# Side-chain swaps in a minibinder against a PC4 domain protein

The target, a transcriptional coactivator p15 (PC4) C-terminal domain-containing protein, was represented by this sequence: MAEIKYDIIQRIAVLSQRPRGWERQLNLISWNGGEPKYDIRDWSPDGTRMGKGISLSAEELGVLKGILEEMEEITVPEEPDLPEE

The starting design was a 92-residue helical minibinder: SYMSLAQAKRKMRKLLKRAQKKYRKVQRRLRRKGGKSPKLRNMLIDLALAVGIAIIFLRLVEKLGMSEEEAQNLVDFVADILDDVDAADDDD

Predicted starting complex, target first:
Amino acid sequence: MAEIKYDIIQRIAVLSQRPRGWERQLNLISWNGGEPKYDIRDWSPDGTRMGKGISLSAEELGVLKGILEEMEEITVPEEPDLPEE
Amino acid sequence: SYMSLAQAKRKMRKLLKRAQKKYRKVQRRLRRKGGKSPKLRNMLIDLALAVGIAIIFLRLVEKLGMSEEEAQNLVDFVADILDDVDAADDDD
Repeated sequence: MAEIKYDIIQRIAVLSQRPRGWERQLNLISWNGGEPKYDIRDWSPDGTRMGKGISLSAEELGVLKGILEEMEEITVPEEPDLPEE
Repeated sequence: SYMSLAQAKRKMRKLLKRAQKKYRKVQRRLRRKGGKSPKLRNMLIDLALAVGIAIIFLRLVEKLGMSEEEAQNLVDFVADILDDVDAADDDD
């Protein structure tokens, strides 16, 4: 398979934890020197292997945001990362 | 070979309904636990993503002339999310 080059321009968020230490992440990625896109993709625990995912233009990410806002009847409670006494 | 765009749309509509139904069930379970289940919370995040991607797909496939390969990849990604959620649920 031809080598795909990419640069992670900005690490934005970890969206969920997957089995065996994989993470579903949102990142801003430039593919082969192209315009950066918002990438939602699974990554291996050491960050060296890409899984399945999707790359979105900024416009498409805005559409996704609107869809998720309509589902906002859930407020997933935020658990603190730090211990609280 | 790739599925046709019509087949991909049909499958994605089924995946969307499946994701929405599971979302409501998991949401109800999380509320009963007072929001204190990291497992259920992760399932909700994945389900919300599956719903959002499915809706984007259904809007874009008609407007952008999406290739059959691109359509197959998105259908597979959404299906994988749902299968992972079901597998996590079954491990209880």

The site spanned the target's strands and an adjoining helix. Its hydrophobic surface, including L15, I40, I54, L64, I67 and M71, was met mainly by binder helix 2. Helix 1 reached target M71 and I74, while helix 3 lay against the strands, near the target's basic R18 and K52. Every structure and outcome described here was computed, and none was measured. All swaps refer to binder positions.

## 1. Y23V

Y23V, in helix 1, was predicted to be deleterious. The tyrosine had rested against target M71 and I74, whereas the variant could not be placed reliably. Valine was probably too short to reach this loop, and the starting design was retained.

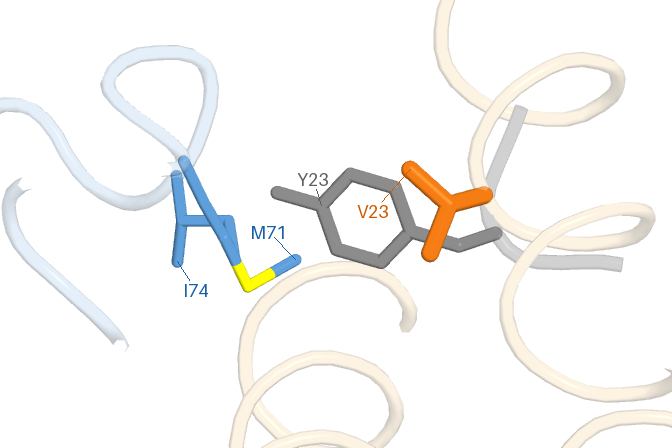
Y23V beside target M71 and I74, with the old side chain gray, the new one orange and target residues blue. In every panel, a dashed line is a polar contact in that particular model; a bond that most other predictions lack is treated as absent in the text.

## 2. V51T

V51T, in helix 2, was expected to enhance affinity and gave the best design so far. Threonine, similar in shape to valine but bearing a hydroxyl, kept the contact with target M71. The pose shifted: binder F77 gained packing against target R24 and I40, while binder D46 and L49 lost their interactions with R24. The local contact did not explain the gain, which may have come from this repositioning.

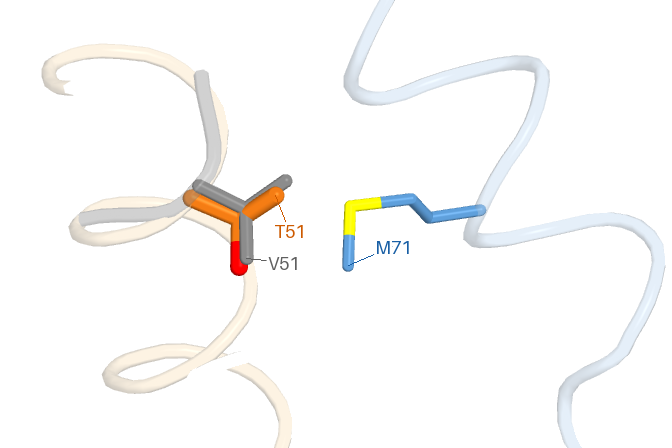
V51T beside target M71.

## 3. I53W

I53W, in helix 2, was predicted to diminish binding sharply and was discarded. Isoleucine had packed against target I54, but tryptophan yielded no dependable arrangement of the complex. Its large ring probably did not fit against the strand.

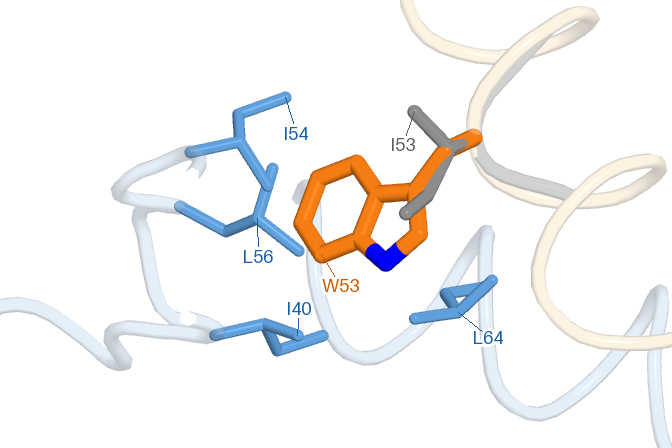
I53W laid onto the earlier design's pose, with target I40, I54, L56 and L64.

## 4. Y23I

Y23I was expected to reduce affinity greatly, so tyrosine stayed. In the best design so far, it touched target M71 and I74 and hydrogen-bonded to the M71 backbone. Isoleucine kept only I74, and binder A48 also lost target M71. New contacts elsewhere, including a hydrogen bond from binder Q27 to the target E73 backbone, apparently could not replace the ring and hydroxyl.

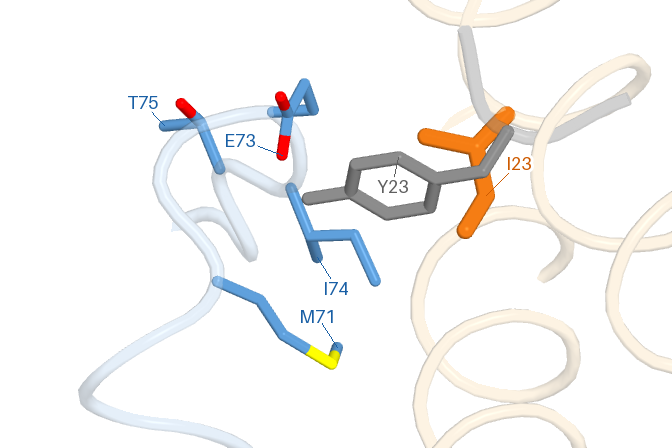
Y23I with target M71, E73, I74 and T75.

## 5. F77Y

By the model, F77Y in helix 3 made the design less likely to bind, and it was not kept. Phenylalanine had lain against target R24, I40, K52 and G53. Tyrosine added a hydrogen bond to target D42 but gave up R24 and I40, suggesting that accommodating the hydroxyl cost more in packing than it returned.

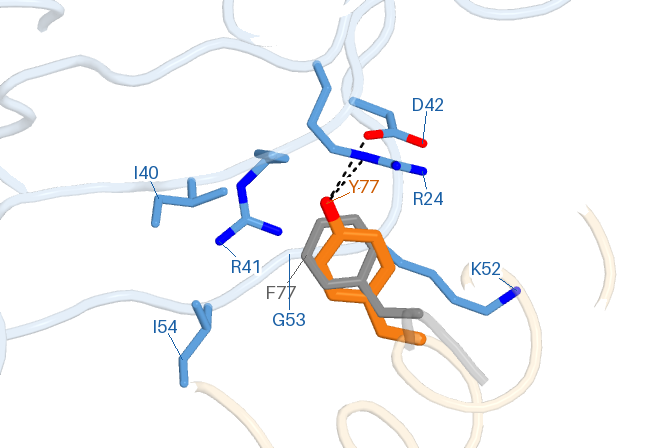
F77Y among target R24, I40, D42, K52 and G53.

## 6. L64V

L64V, in helix 2, was predicted to be deleterious and was set aside. The binder's leucine had only grazed target E60, and the shorter valine made no persistent contact. Binder Y23 lost its hydrogen bond, although binder D46 and L49 regained target R24. These mixed changes offered no clear explanation; valine's lower helix propensity may have contributed.

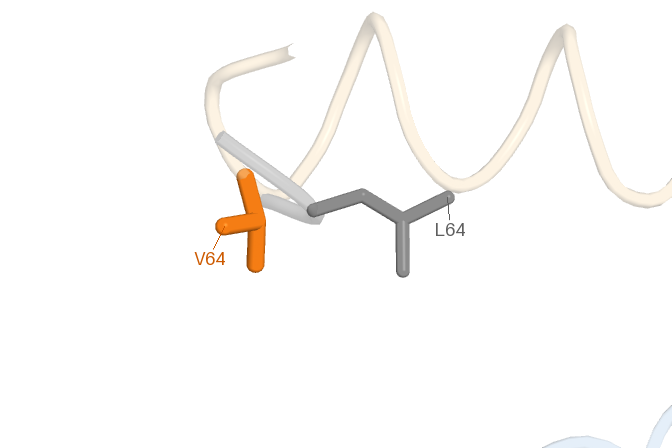
L64V with the old binder laid onto the new pose and no target residue near enough to draw.

## 7. D46E

D46E, in helix 2, was predicted to be neutral, and aspartate was retained. Where aspartate had only brushed target S16, the longer glutamate packed against it, hydrogen-bonded to it and formed a salt bridge with target R24. Binder Y23 meanwhile lost its hydrogen bond to the target M71 backbone, possibly offsetting these gains.

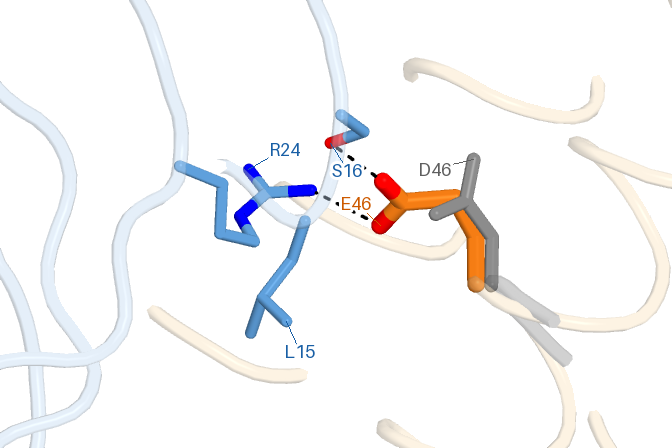
D46E near target L15, S16 and R24.

## 8. Y23V

Made this time in the design carrying T51, Y23V was predicted to diminish binding greatly and was rejected. Valine had no lasting hold on the target, forfeiting both the packing against M71 and I74 and the backbone hydrogen bond. Gains by helix 2 at target R24 and E60 did not compensate, again suggesting that tyrosine's reach mattered.

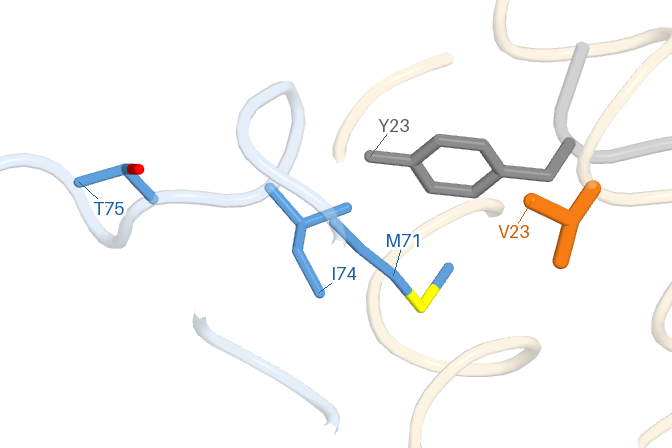
Y23V with target M71, I74 and T75.

## 9. L49M

L49M, in helix 2, left the design far less likely to bind, by the model, and was dropped. Leucine had contacted target I40, while the methionine variant had no trustworthy placement. Both side chains are hydrophobic, so leucine's branched, less flexible shape may have suited the strand surface better.

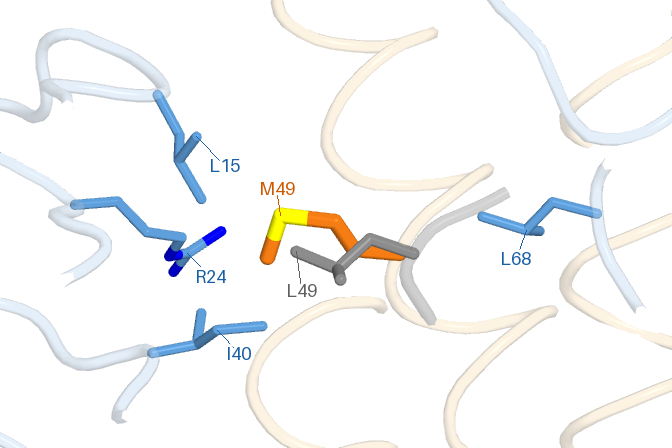
L49M among target L15, R24, I40 and L68.

## 10. D84N

D84N, in helix 3, was predicted to be strongly deleterious and was not carried forward. Aspartate had formed salt bridges with target R18 and R24; with asparagine, the binder's position became uncertain. Because the swap preserved size while removing charge, lost attraction to these arginines was a plausible cause.

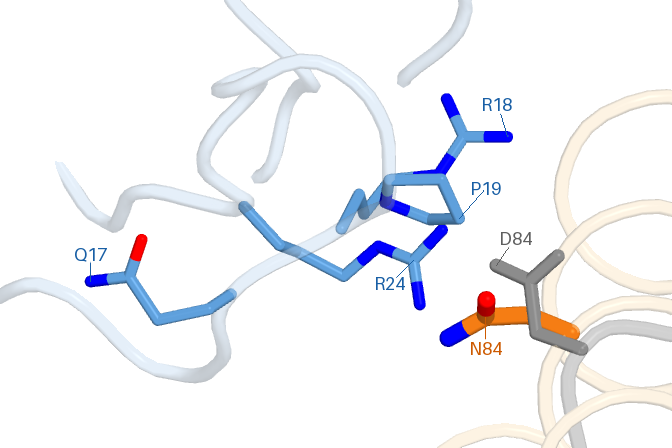
D84N near target Q17, R18, P19 and R24.

## 11. L74R

L74R, in helix 3, was predicted to boost binding greatly, making V51T+L74R the best design so far. Arginine preserved leucine's packing against target I54 and added a hydrogen bond to the target S55 backbone and a salt bridge with target E60. Its aliphatic stem apparently served as leucine had, while its charged tip reached polar partners. Elsewhere, binder N42 engaged target Q17 and binder D46 regained target R24, although binder D76 lost target K52 and binder F77 lost target R24.

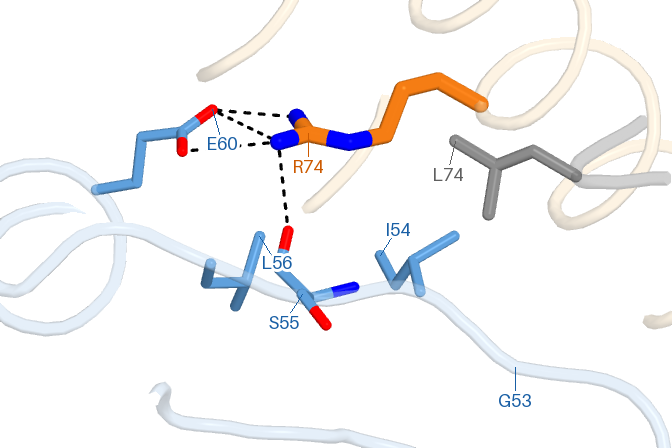
L74R with target G53, I54, S55, L56 and E60.

## 12. I53W

With R74 now in the binder, I53W was again expected to reduce affinity severely, and isoleucine stayed. Its contact with target I54 gave way to a complex that could not be modelled with confidence. The same result in two backgrounds supported the inference that space here was limited.

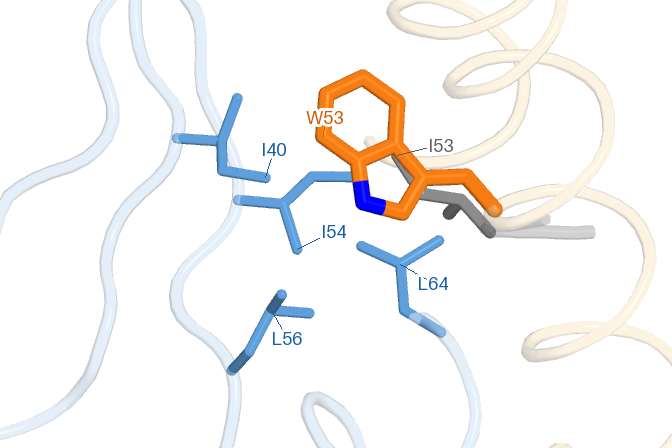
I53W among target I40, I54, L56 and L64.

## 13. F77N

F77N was predicted to diminish binding and was not adopted. The ring had covered target I40, K52, G53 and I54, whereas the small, polar asparagine touched only I54. Binder N73 also lost its hydrogen bond to the target G53 backbone. Together with F77Y, this suggested a preference for a broad, wholly nonpolar side chain.

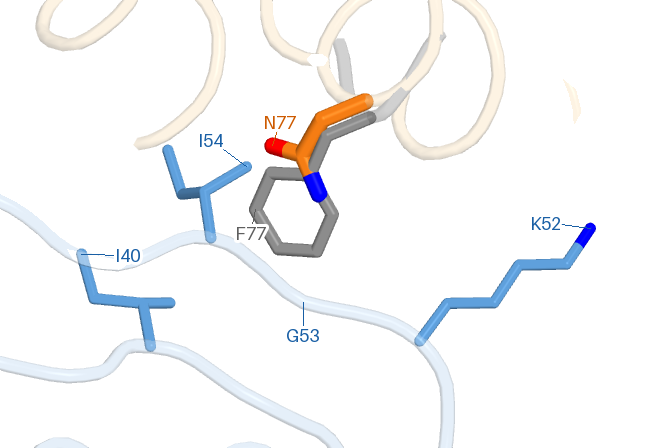
F77N with target I40, K52, G53 and I54.

## 14. Q27K

Q27K, in helix 1, was expected to leave affinity about the same and was not kept. Neither side chain contacted the target consistently, so the added positive charge apparently found no stable partner.

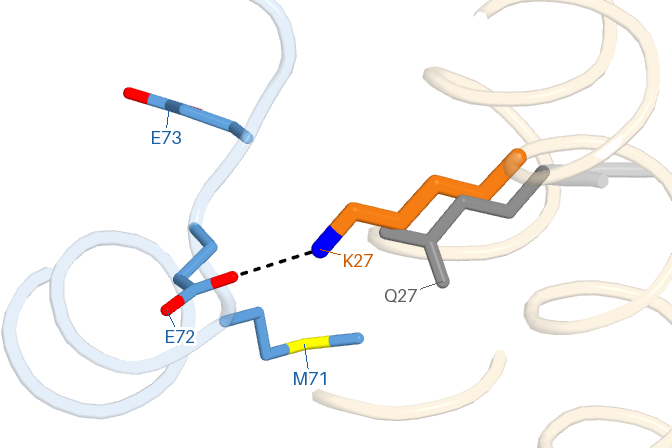
Q27K near target M71, E72 and E73.

## 15. Y2F

Y2F, in the binder's N-terminal loop, was predicted to be neutral, leaving the best design so far unchanged. Neither ring had a sustained target contact, which probably made the hydroxyl unimportant to the interface.

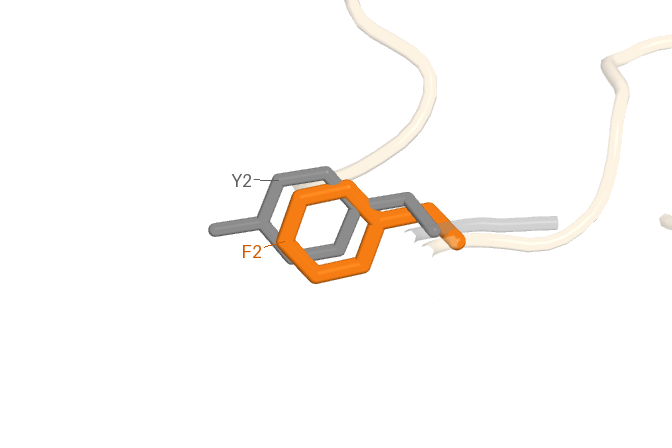
Y2F, with no target residue close enough to draw.

## 16. D84V

D84V was expected to reduce affinity and was discarded. Aspartate had paired with target R18 and R24, while valine only skimmed R18. The swap also removed a negative charge close to target D42, but any relief of repulsion seemed outweighed by the lost salt bridges, in keeping with D84N.

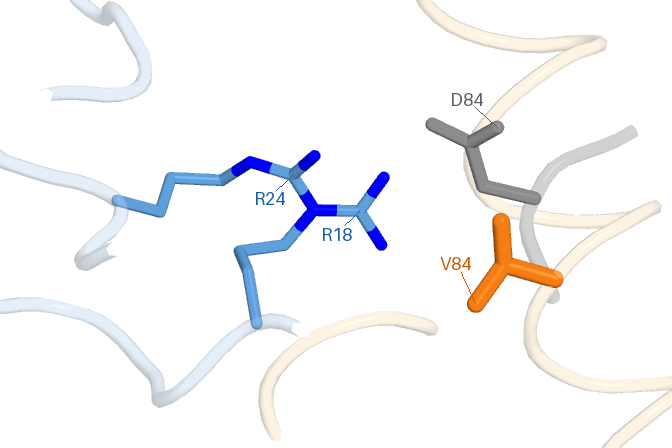
D84V beside target R18 and R24.

## 17. I56L

By the model, I56L in helix 2 made the design more likely to bind, and it joined the best design so far. Isoleucine had contacted target E60, V63 and L64; leucine kept the first two and exchanged target L64 for target L56. Binder L60 moved from target E60 to V63, while binder L49 lost target L15. Branching farther from the backbone may have let the hydrophobic surfaces fit more closely.

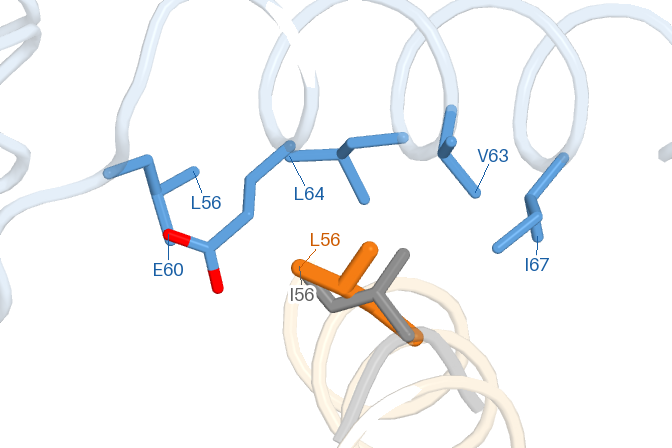
I56L among target L56, E60, V63, L64 and I67.

## 18. T51V

The reversion T51V was predicted to be neutral, so threonine remained. Both side chains packed against target M71. Threonine's earlier advantage therefore seemed to depend on the surrounding design, with no sign that this contact required a hydroxyl.

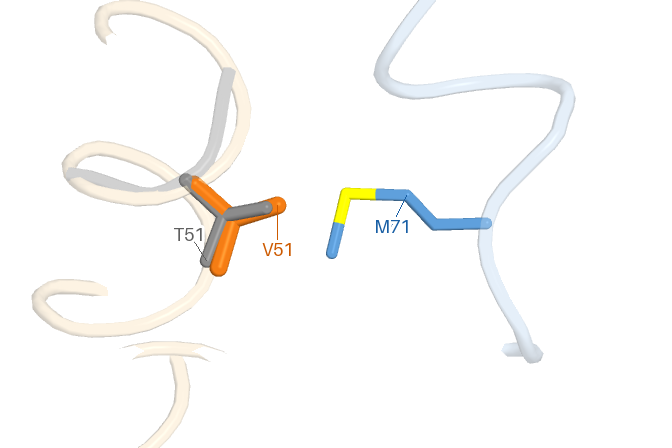
T51V beside target M71.

## The final design and the target's preferences

The best design overall was V51T+I56L+L74R, which had a confidently modelled interface and was predicted to be far more likely to bind than the starting design.

Its sequence was: SYMSLAQAKRKMRKLLKRAQKKYRKVQRRLRRKGGKSPKLRNMLIDLALATGIAILFLRLVEKLGMSEEEAQNRVDFVADILDDVDAADDDD

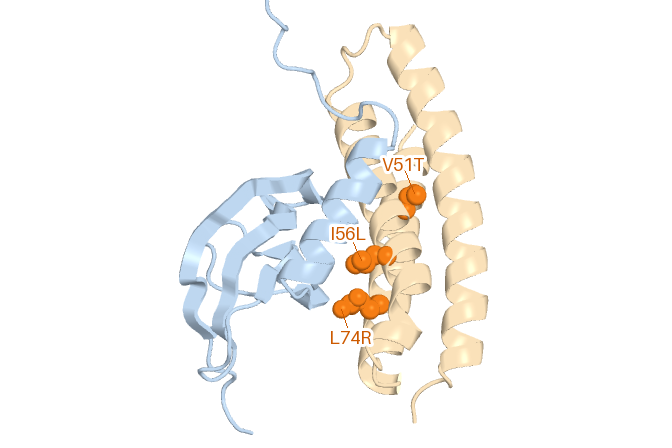
The whole final complex, with the target pale blue, the binder pale orange and the side chains that differ from the start as orange spheres.

The predictions favored a closely fitted aliphatic face on binder helix 2: L49 against target I40, I53 against target I54, and leucine at position 56 against target L56 and V63. They argued against methionine at 49, tryptophan at 53 and valine in place of binder L64. Binder position 51 ultimately accepted threonine or valine, and the swaps tried at 2, 27 and 46 made little difference.

Around this core, the model preferred two distinct aromatic side chains. Tyrosine at binder position 23 offered the target's M71 loop both packing and a backbone hydrogen bond, and smaller, branched replacements were disfavored. Phenylalanine at 77 covered the target strands, where tyrosine and asparagine each lost packing.

Finally, the predictions favored complementary charges on binder helix 3. Position 84 did best as aspartate facing target R18 and R24, and both uncharged replacements were penalized. Position 74 did best as arginine, long enough to lie against target I54 while reaching the target's S55 backbone and E60.